# A minibinder for the GcrA cell cycle regulator

The binder covers a largely helical patch on GcrA, a cell cycle regulator from Bradyrhizobium. The surface mixes aliphatic side chains with threonines and lysines, and extends onto nearby loops, including one at the N-terminus.

Target sequence: MAARTYNHERWSEDDDRLLRSMCETGKSLTLMIVKLKRPIASIRSRAIELGINLPGTRIGLRRKRRTA

Starting binder, 78 residues: SYRRRIRALLGRARRAFRNGRSKAEIDAAGVELLDYIDRALPALKRAGSPDARAERRRIERLGERVRDELLRIVEAIQ

Backbone model:
């Protein structure tokens, strides 16, 4: 059954164009994830392959507080 | 639990939107939430127990609701 959550197919030309357009028009990364139906890891990987700069994401990851 | 943390992160995103925080703050909350769900699902699949499988199904259903709500929020702030 096709996944309702995420698209697991190869990145199409249309998907690449949509990613570029959203980056160029300043759309949020959350919108990218939901519209493209692709997890952030996939978007990050594809952006690297295409030479696209994503908006500042994962802001707290390297600065996350150690609580445990 | 994974579900408790997901609900807490969703609450943070909702409050950021409701309180008129910046687009960047709201987006960061949304990304953190989606990334947590994306990490939780494979971790539960690797655990493989019947309890982990049941929890994974619950988180998949919760994740669909989360994405629907985040779409509404982020469309409102574009």
């Amino acid at each position: 059954m096709a996944a309702r959550t995420y698209n697991h197919e190869r990145w199409s030309e249309d998907d690449d164009r949509l990613l570029r357009s959203m980056c160029e028009t300043g759309k949020s990364l959350t919108l990218m994830i939901v519209k493209l139906k692709r997890p952030i890891a996939s978007i990050r990987s594809r952006a690297i392959e295409l030479g696209i700069n994503l908006p500042g994401t994962r802001i707290g990851l390297r600065r996350k507080r150690r609580t445990a | 639990s994974y579900r408790r943390r997901i609900r807490a992160l969703l609450g943070r995103a909702r409050r950021a939107f409701r309180n008129g925080r910046s687009k960047a703050e709201i987006d960061a909350a949304g990304v953190e939430l989606l990334d947590y769900i994306d990490r939780a699902l494979p971790a539960l699949k690797r655990a493989g127990s019947p309890d982990a499988r049941a929890e994974r199904r619950r988180i998949e259903r919760l994740g669909e609701r989360v994405r629907d709500e985040l779409l509404r929020i982020v469309e409102a702030i574009q």

Every structure and binding outcome here is computed, not measured. Each mutant is compared with the template, the best design so far, which initially meets the target mainly through helices 2 and 3.

## R67N

R67N, in helix 3, ranks about level with the template and is not kept. Arginine hydrogen-bonds to target Thr5, whereas the shorter asparagine only grazes target Ala3 and Val34. That bond appears dispensable.

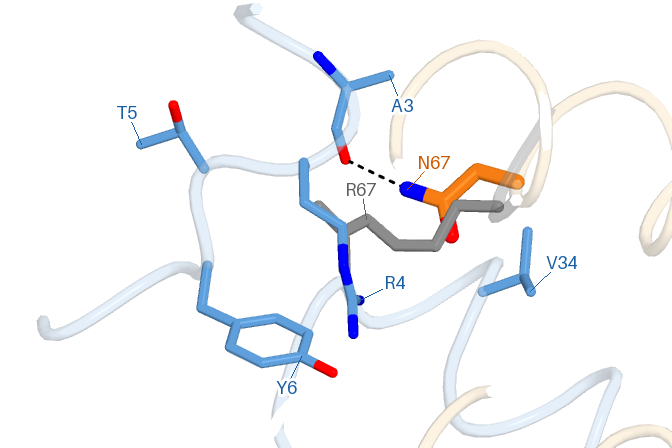
R67N, with the old side chain gray, the new one orange, and target residues including Thr5 and Val34 blue. Only one of the repeated predictions is pictured each time, with dashes for its possible hydrogen bonds; some don't hold up in repeat predictions, and the text doesn't count them.

## D35P

D35P, in helix 2, gives a poorer predicted binder. Asp35 rests against target Ile40, which proline scarcely reaches, and binder Val31 loses its packing with target Leu29. Proline lacks a backbone NH and may distort the helix.

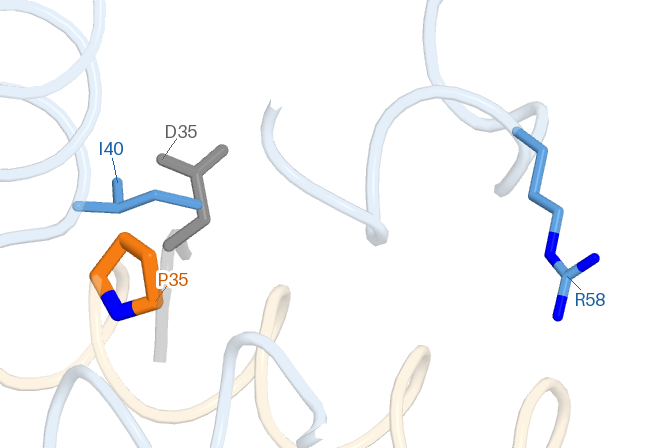
D35P with target Ile40 and Arg58.

## D27Q

With D27Q, in helix 2, predicted affinity is far lower. Asp27 lies against target Ser28 and Leu29, hydrogen-bonding to the backbone of Leu29 and Thr30 and to the Thr30 side chain. The mutant cannot be placed reliably on the target, suggesting that a longer, neutral side chain cannot sustain this network.

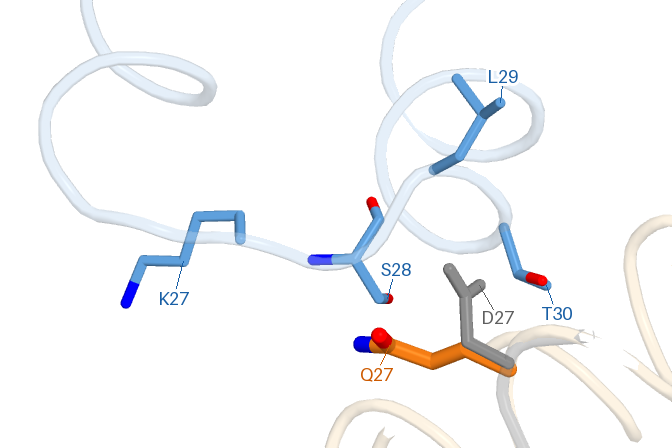
D27Q laid onto the template's pose, with target Ser28, Leu29 and Thr30.

## L70S

L70S, in helix 3, leaves the ranking essentially unchanged, and the template stays. Leucine leans on target Thr30, while serine makes only slight contact. Binder Val31 gains packing with target Ile33 and Ile40, perhaps offsetting this loss and that of polar contacts elsewhere.

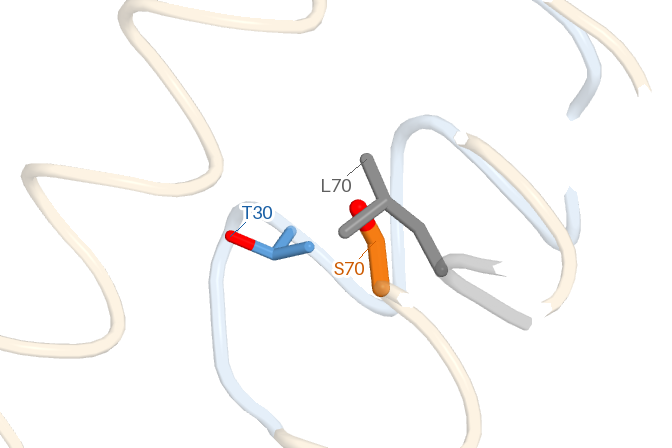
L70S with target Thr30.

## D27L

The D27L mutant ranks far lower. Leucine resembles aspartate in shape, but its side chain cannot hydrogen-bond to target Leu29 or Thr30, and no dependable binding mode emerges. Together with D27Q, this suggests that the site needs both a short reach and a carboxylate.

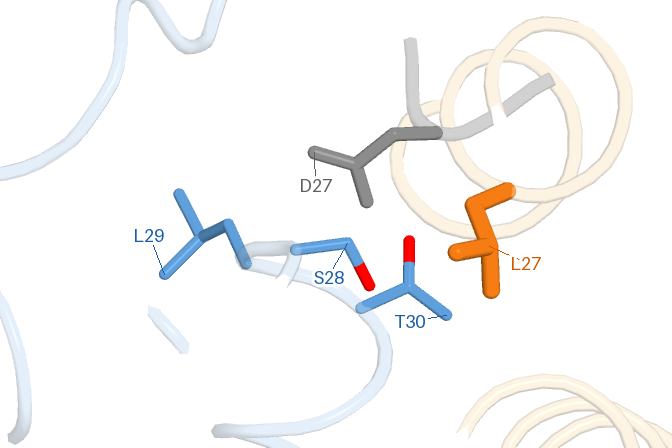
D27L laid onto the template's pose, with target Ser28, Leu29 and Thr30.

## D38S

With D38S, in helix 2, the modelled interface improves greatly, and this mutant becomes the template. Aspartate hydrogen-bonds to target Tyr6; serine gives up that bond but nestles against both Tyr6 and Pro39.

The backbone of binder Leu34 now bonds to Tyr6, and binder Val31 gains target Ile33 and Ile40. The smaller, neutral residue probably lets helix 2 settle more closely. This apparently outweighs the polar contacts lost by binder Lys23, Glu75 and Gln78.

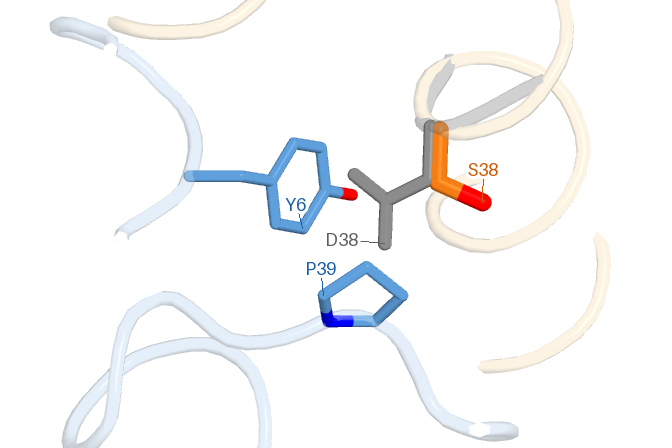
D38S with target Tyr6 and Pro39, the old binder laid onto the new pose.

## L34W

L34W, in helix 2, is predicted to destabilize the complex. Leucine's side chain meets target Ile33; tryptophan also spreads over target Thr5, Tyr6, Val34 and Lys37 and adds hydrogen bonds. However, binder Val31 loses its backbone bond to target Thr30, and binder Asp35 and Leu41 lose packing. The bulky ring may gain its contacts at its neighbours' expense.

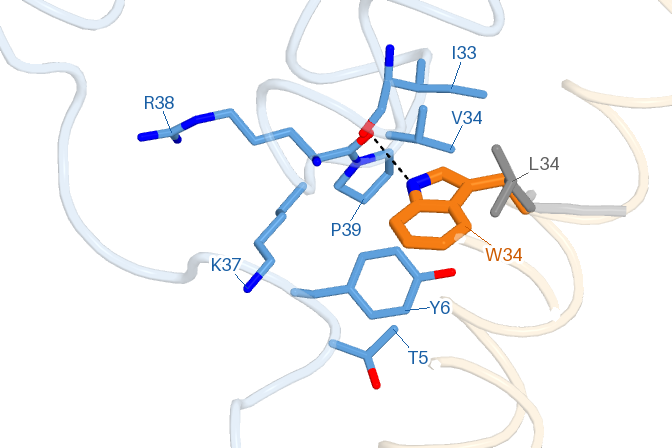
L34W with target residues including Tyr6, Ile33, Val34 and Lys37.

## E60L

Predicted affinity holds steady with E60L, in helix 3, which is not adopted. Glutamate hydrogen-bonds to the backbone and side chain of target Thr5, which leucine merely brushes. A close approach between binder Arg67 and target Lys37, both positive, also disappears and may compensate.

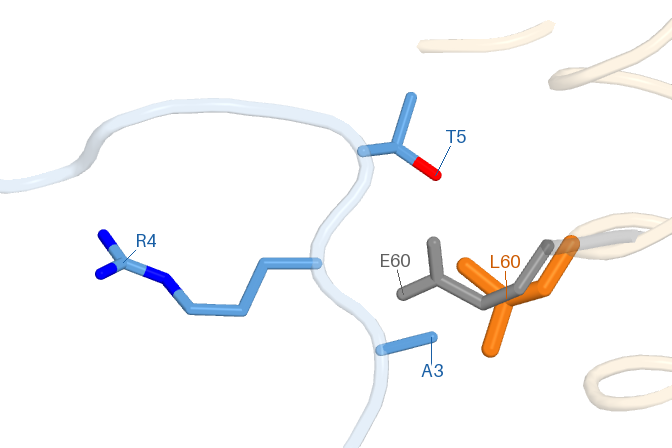
E60L with target Ala3, Arg4 and Thr5.

## G30Y

The modelled interface deteriorates sharply with G30Y, in helix 2. Both residues only skim target Thr30, but the binder shifts: its Asp27 and Val31 lose their backbone bonds to Thr30, and Asp27 slips off target Leu29. There seems to be no room for a ring in the original arrangement.

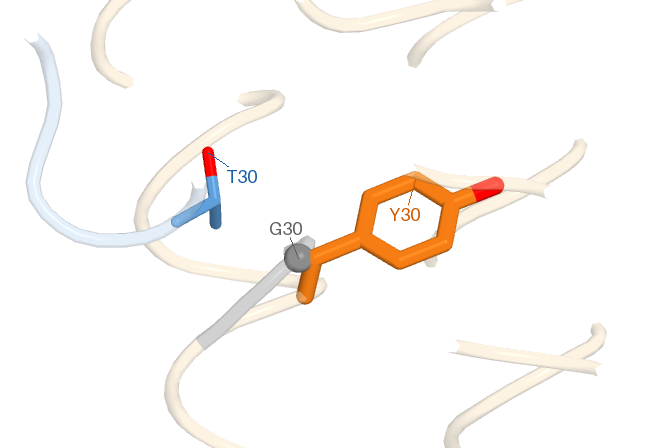
G30Y with target Thr30.

## L71A

L71A, in helix 3, ranks lower. Leucine covers target Val34, a hydrophobic contact that alanine is probably too short to maintain. The hydrogen bonds from binder Glu60 to target Thr5 are lost as well.

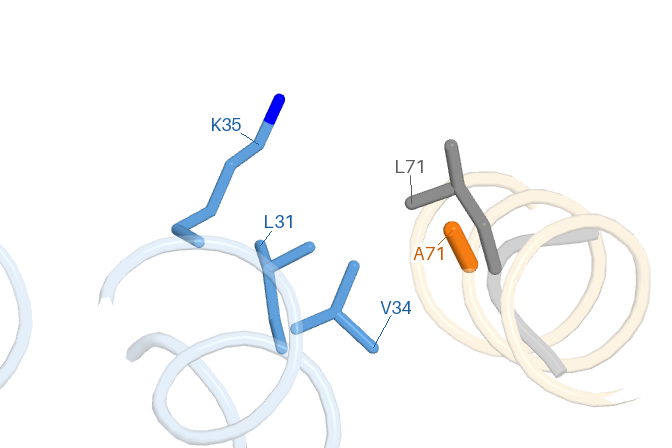
L71A with target Leu31, Val34 and Lys35.

## E64S

E64S, in helix 3, makes a better predicted binder and joins D38S in the template. Glutamate lightly touches target Arg4 and Thr5, serine just Thr5, and binder Leu41 loses its packing with Thr5. These contacts do not explain the gain.

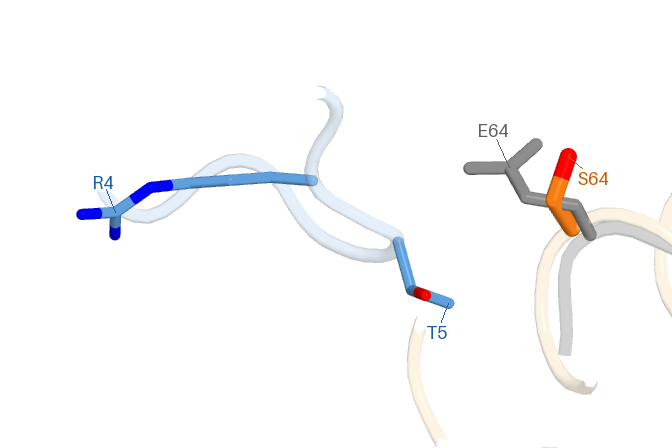
E64S with target Arg4 and Thr5.

## E60K

Predicted affinity is lower for E60K. Glutamate's hydrogen bonds to target Thr5 vanish, and lysine finds no lasting partner. Since leucine is tolerated here on an earlier template, the lost bonds may not be the whole cause; a positive charge near target Arg4 could contribute.

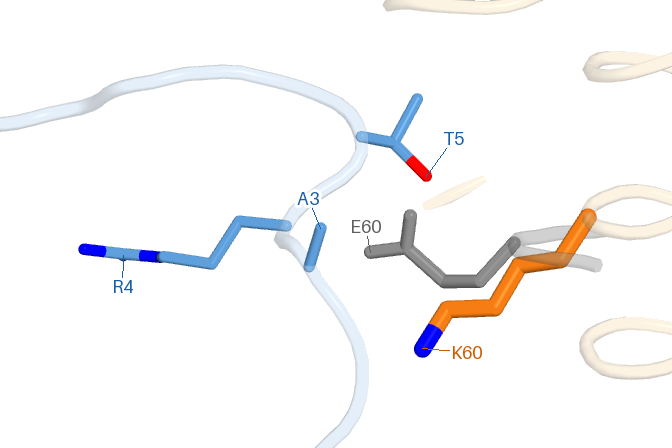
E60K with target Ala3, Arg4 and Thr5.

## R67M

R67M is predicted to stabilize the complex and is carried forward. In the template, arginine contacts target Val34 but brings its charge close to target Lys37. Methionine fits against Thr5, Tyr6, Val34 and Lys37 without that repulsion. Asparagine, also neutral, brings no gain on the starting design, so the long nonpolar chain probably matters too.

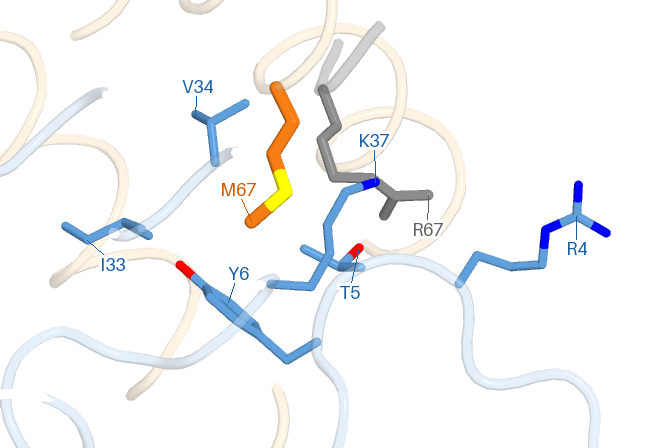
R67M with target residues including Thr5, Tyr6, Val34 and Lys37.

## Q78D

Q78D, at the binder's C-terminus, makes no appreciable difference to the ranking and is set aside. By now glutamine only grazes target Lys27, Ser28 and Leu31. Aspartate is similarly loose beside Lys27 and Leu31, gaining no salt bridge.

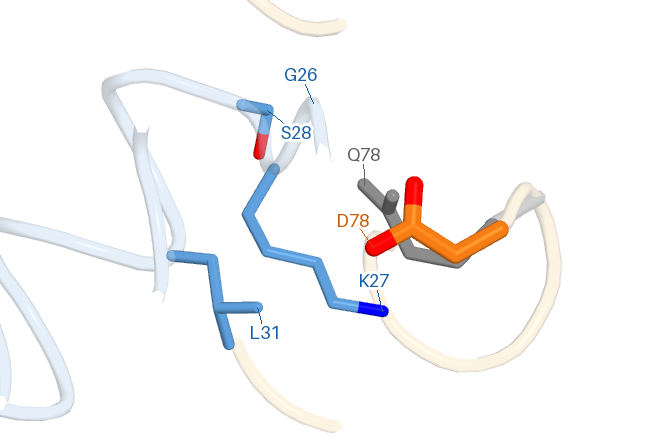
Q78D with target Lys27, Ser28 and Leu31.

## S64R

The S64R mutant is a comparable predicted binder, so serine stays. Where serine hardly meets target Thr5, arginine lies along target Ala3 and Arg4 and hydrogen-bonds to the Ala3 backbone. The cost of ordering a flexible side chain may cancel these gains.

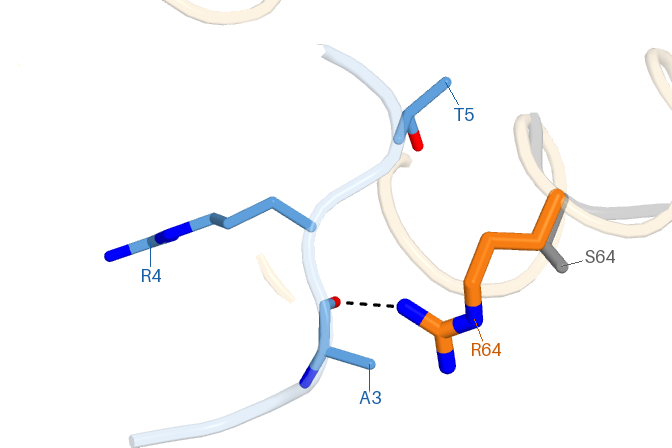
S64R with target Ala3, Arg4 and Thr5.

## A24Y

A24Y, in helix 2, ranks alongside the template and is not retained. Alanine has no consistent target contact, and tyrosine just reaches target Gly56, as might be expected at the rim of an interface.

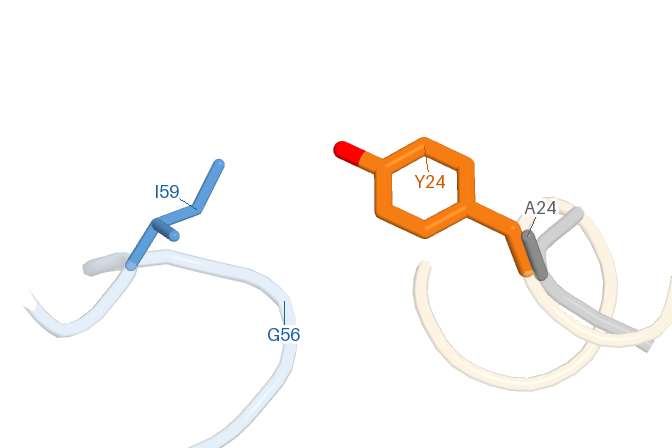
A24Y with target Gly56 and Ile59.

## M67Y

M67Y yields a much poorer predicted binder. Of methionine's target partners, tyrosine keeps only Lys37. Backbone-mediated bonds from binder Leu34 to target Tyr6 and from binder Glu60 to target Thr5 also break. The rigid ring probably cannot adapt to the space that methionine fills.

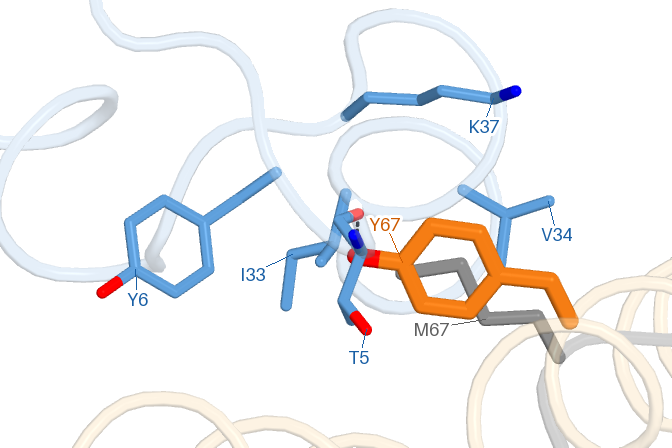
M67Y with target residues including Thr5, Tyr6, Val34 and Lys37.

## The final design: D38S, E64S and R67M

The best design carries these three mutations, ranks far higher than the start and has a confidently predicted interface.

Final sequence: SYRRRIRALLGRARRAFRNGRSKAEIDAAGVELLDYISRALPALKRAGSPDARAERRRIERLGSRVMDELLRIVEAIQ

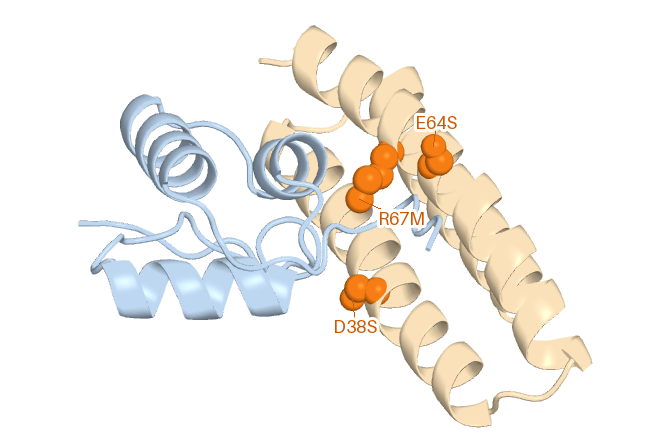
The final complex, with the target pale blue, the binder pale orange and side chains that differ from the start as orange spheres.

## What this target wants

On binder helix 2, the predictions favor Asp27 as a hydrogen-bonding anchor at target Leu29 and Thr30, aliphatic Val31 and Leu34 against target Ile33, and a small, neutral Ser38 beside target Tyr6 and Pro39.

On helix 3, they favor flexible, nonpolar Met67 between the target's N-terminal loop and Val34, with Leu71 also covering Val34. Binder Val74, never varied, contacts target Thr30 and Leu31. Binder Glu60 and Leu70 make contacts but tolerate some change, and serine or arginine suits position 64 better than glutamate.

The predictions disfavor replacing binder Asp27, shortening Leu71, or introducing proline at 35, lysine at 60 or large aromatic rings at 30, 34 and 67. Extra contacts alone do not ensure higher predicted affinity, especially when they disturb the neighbouring fit.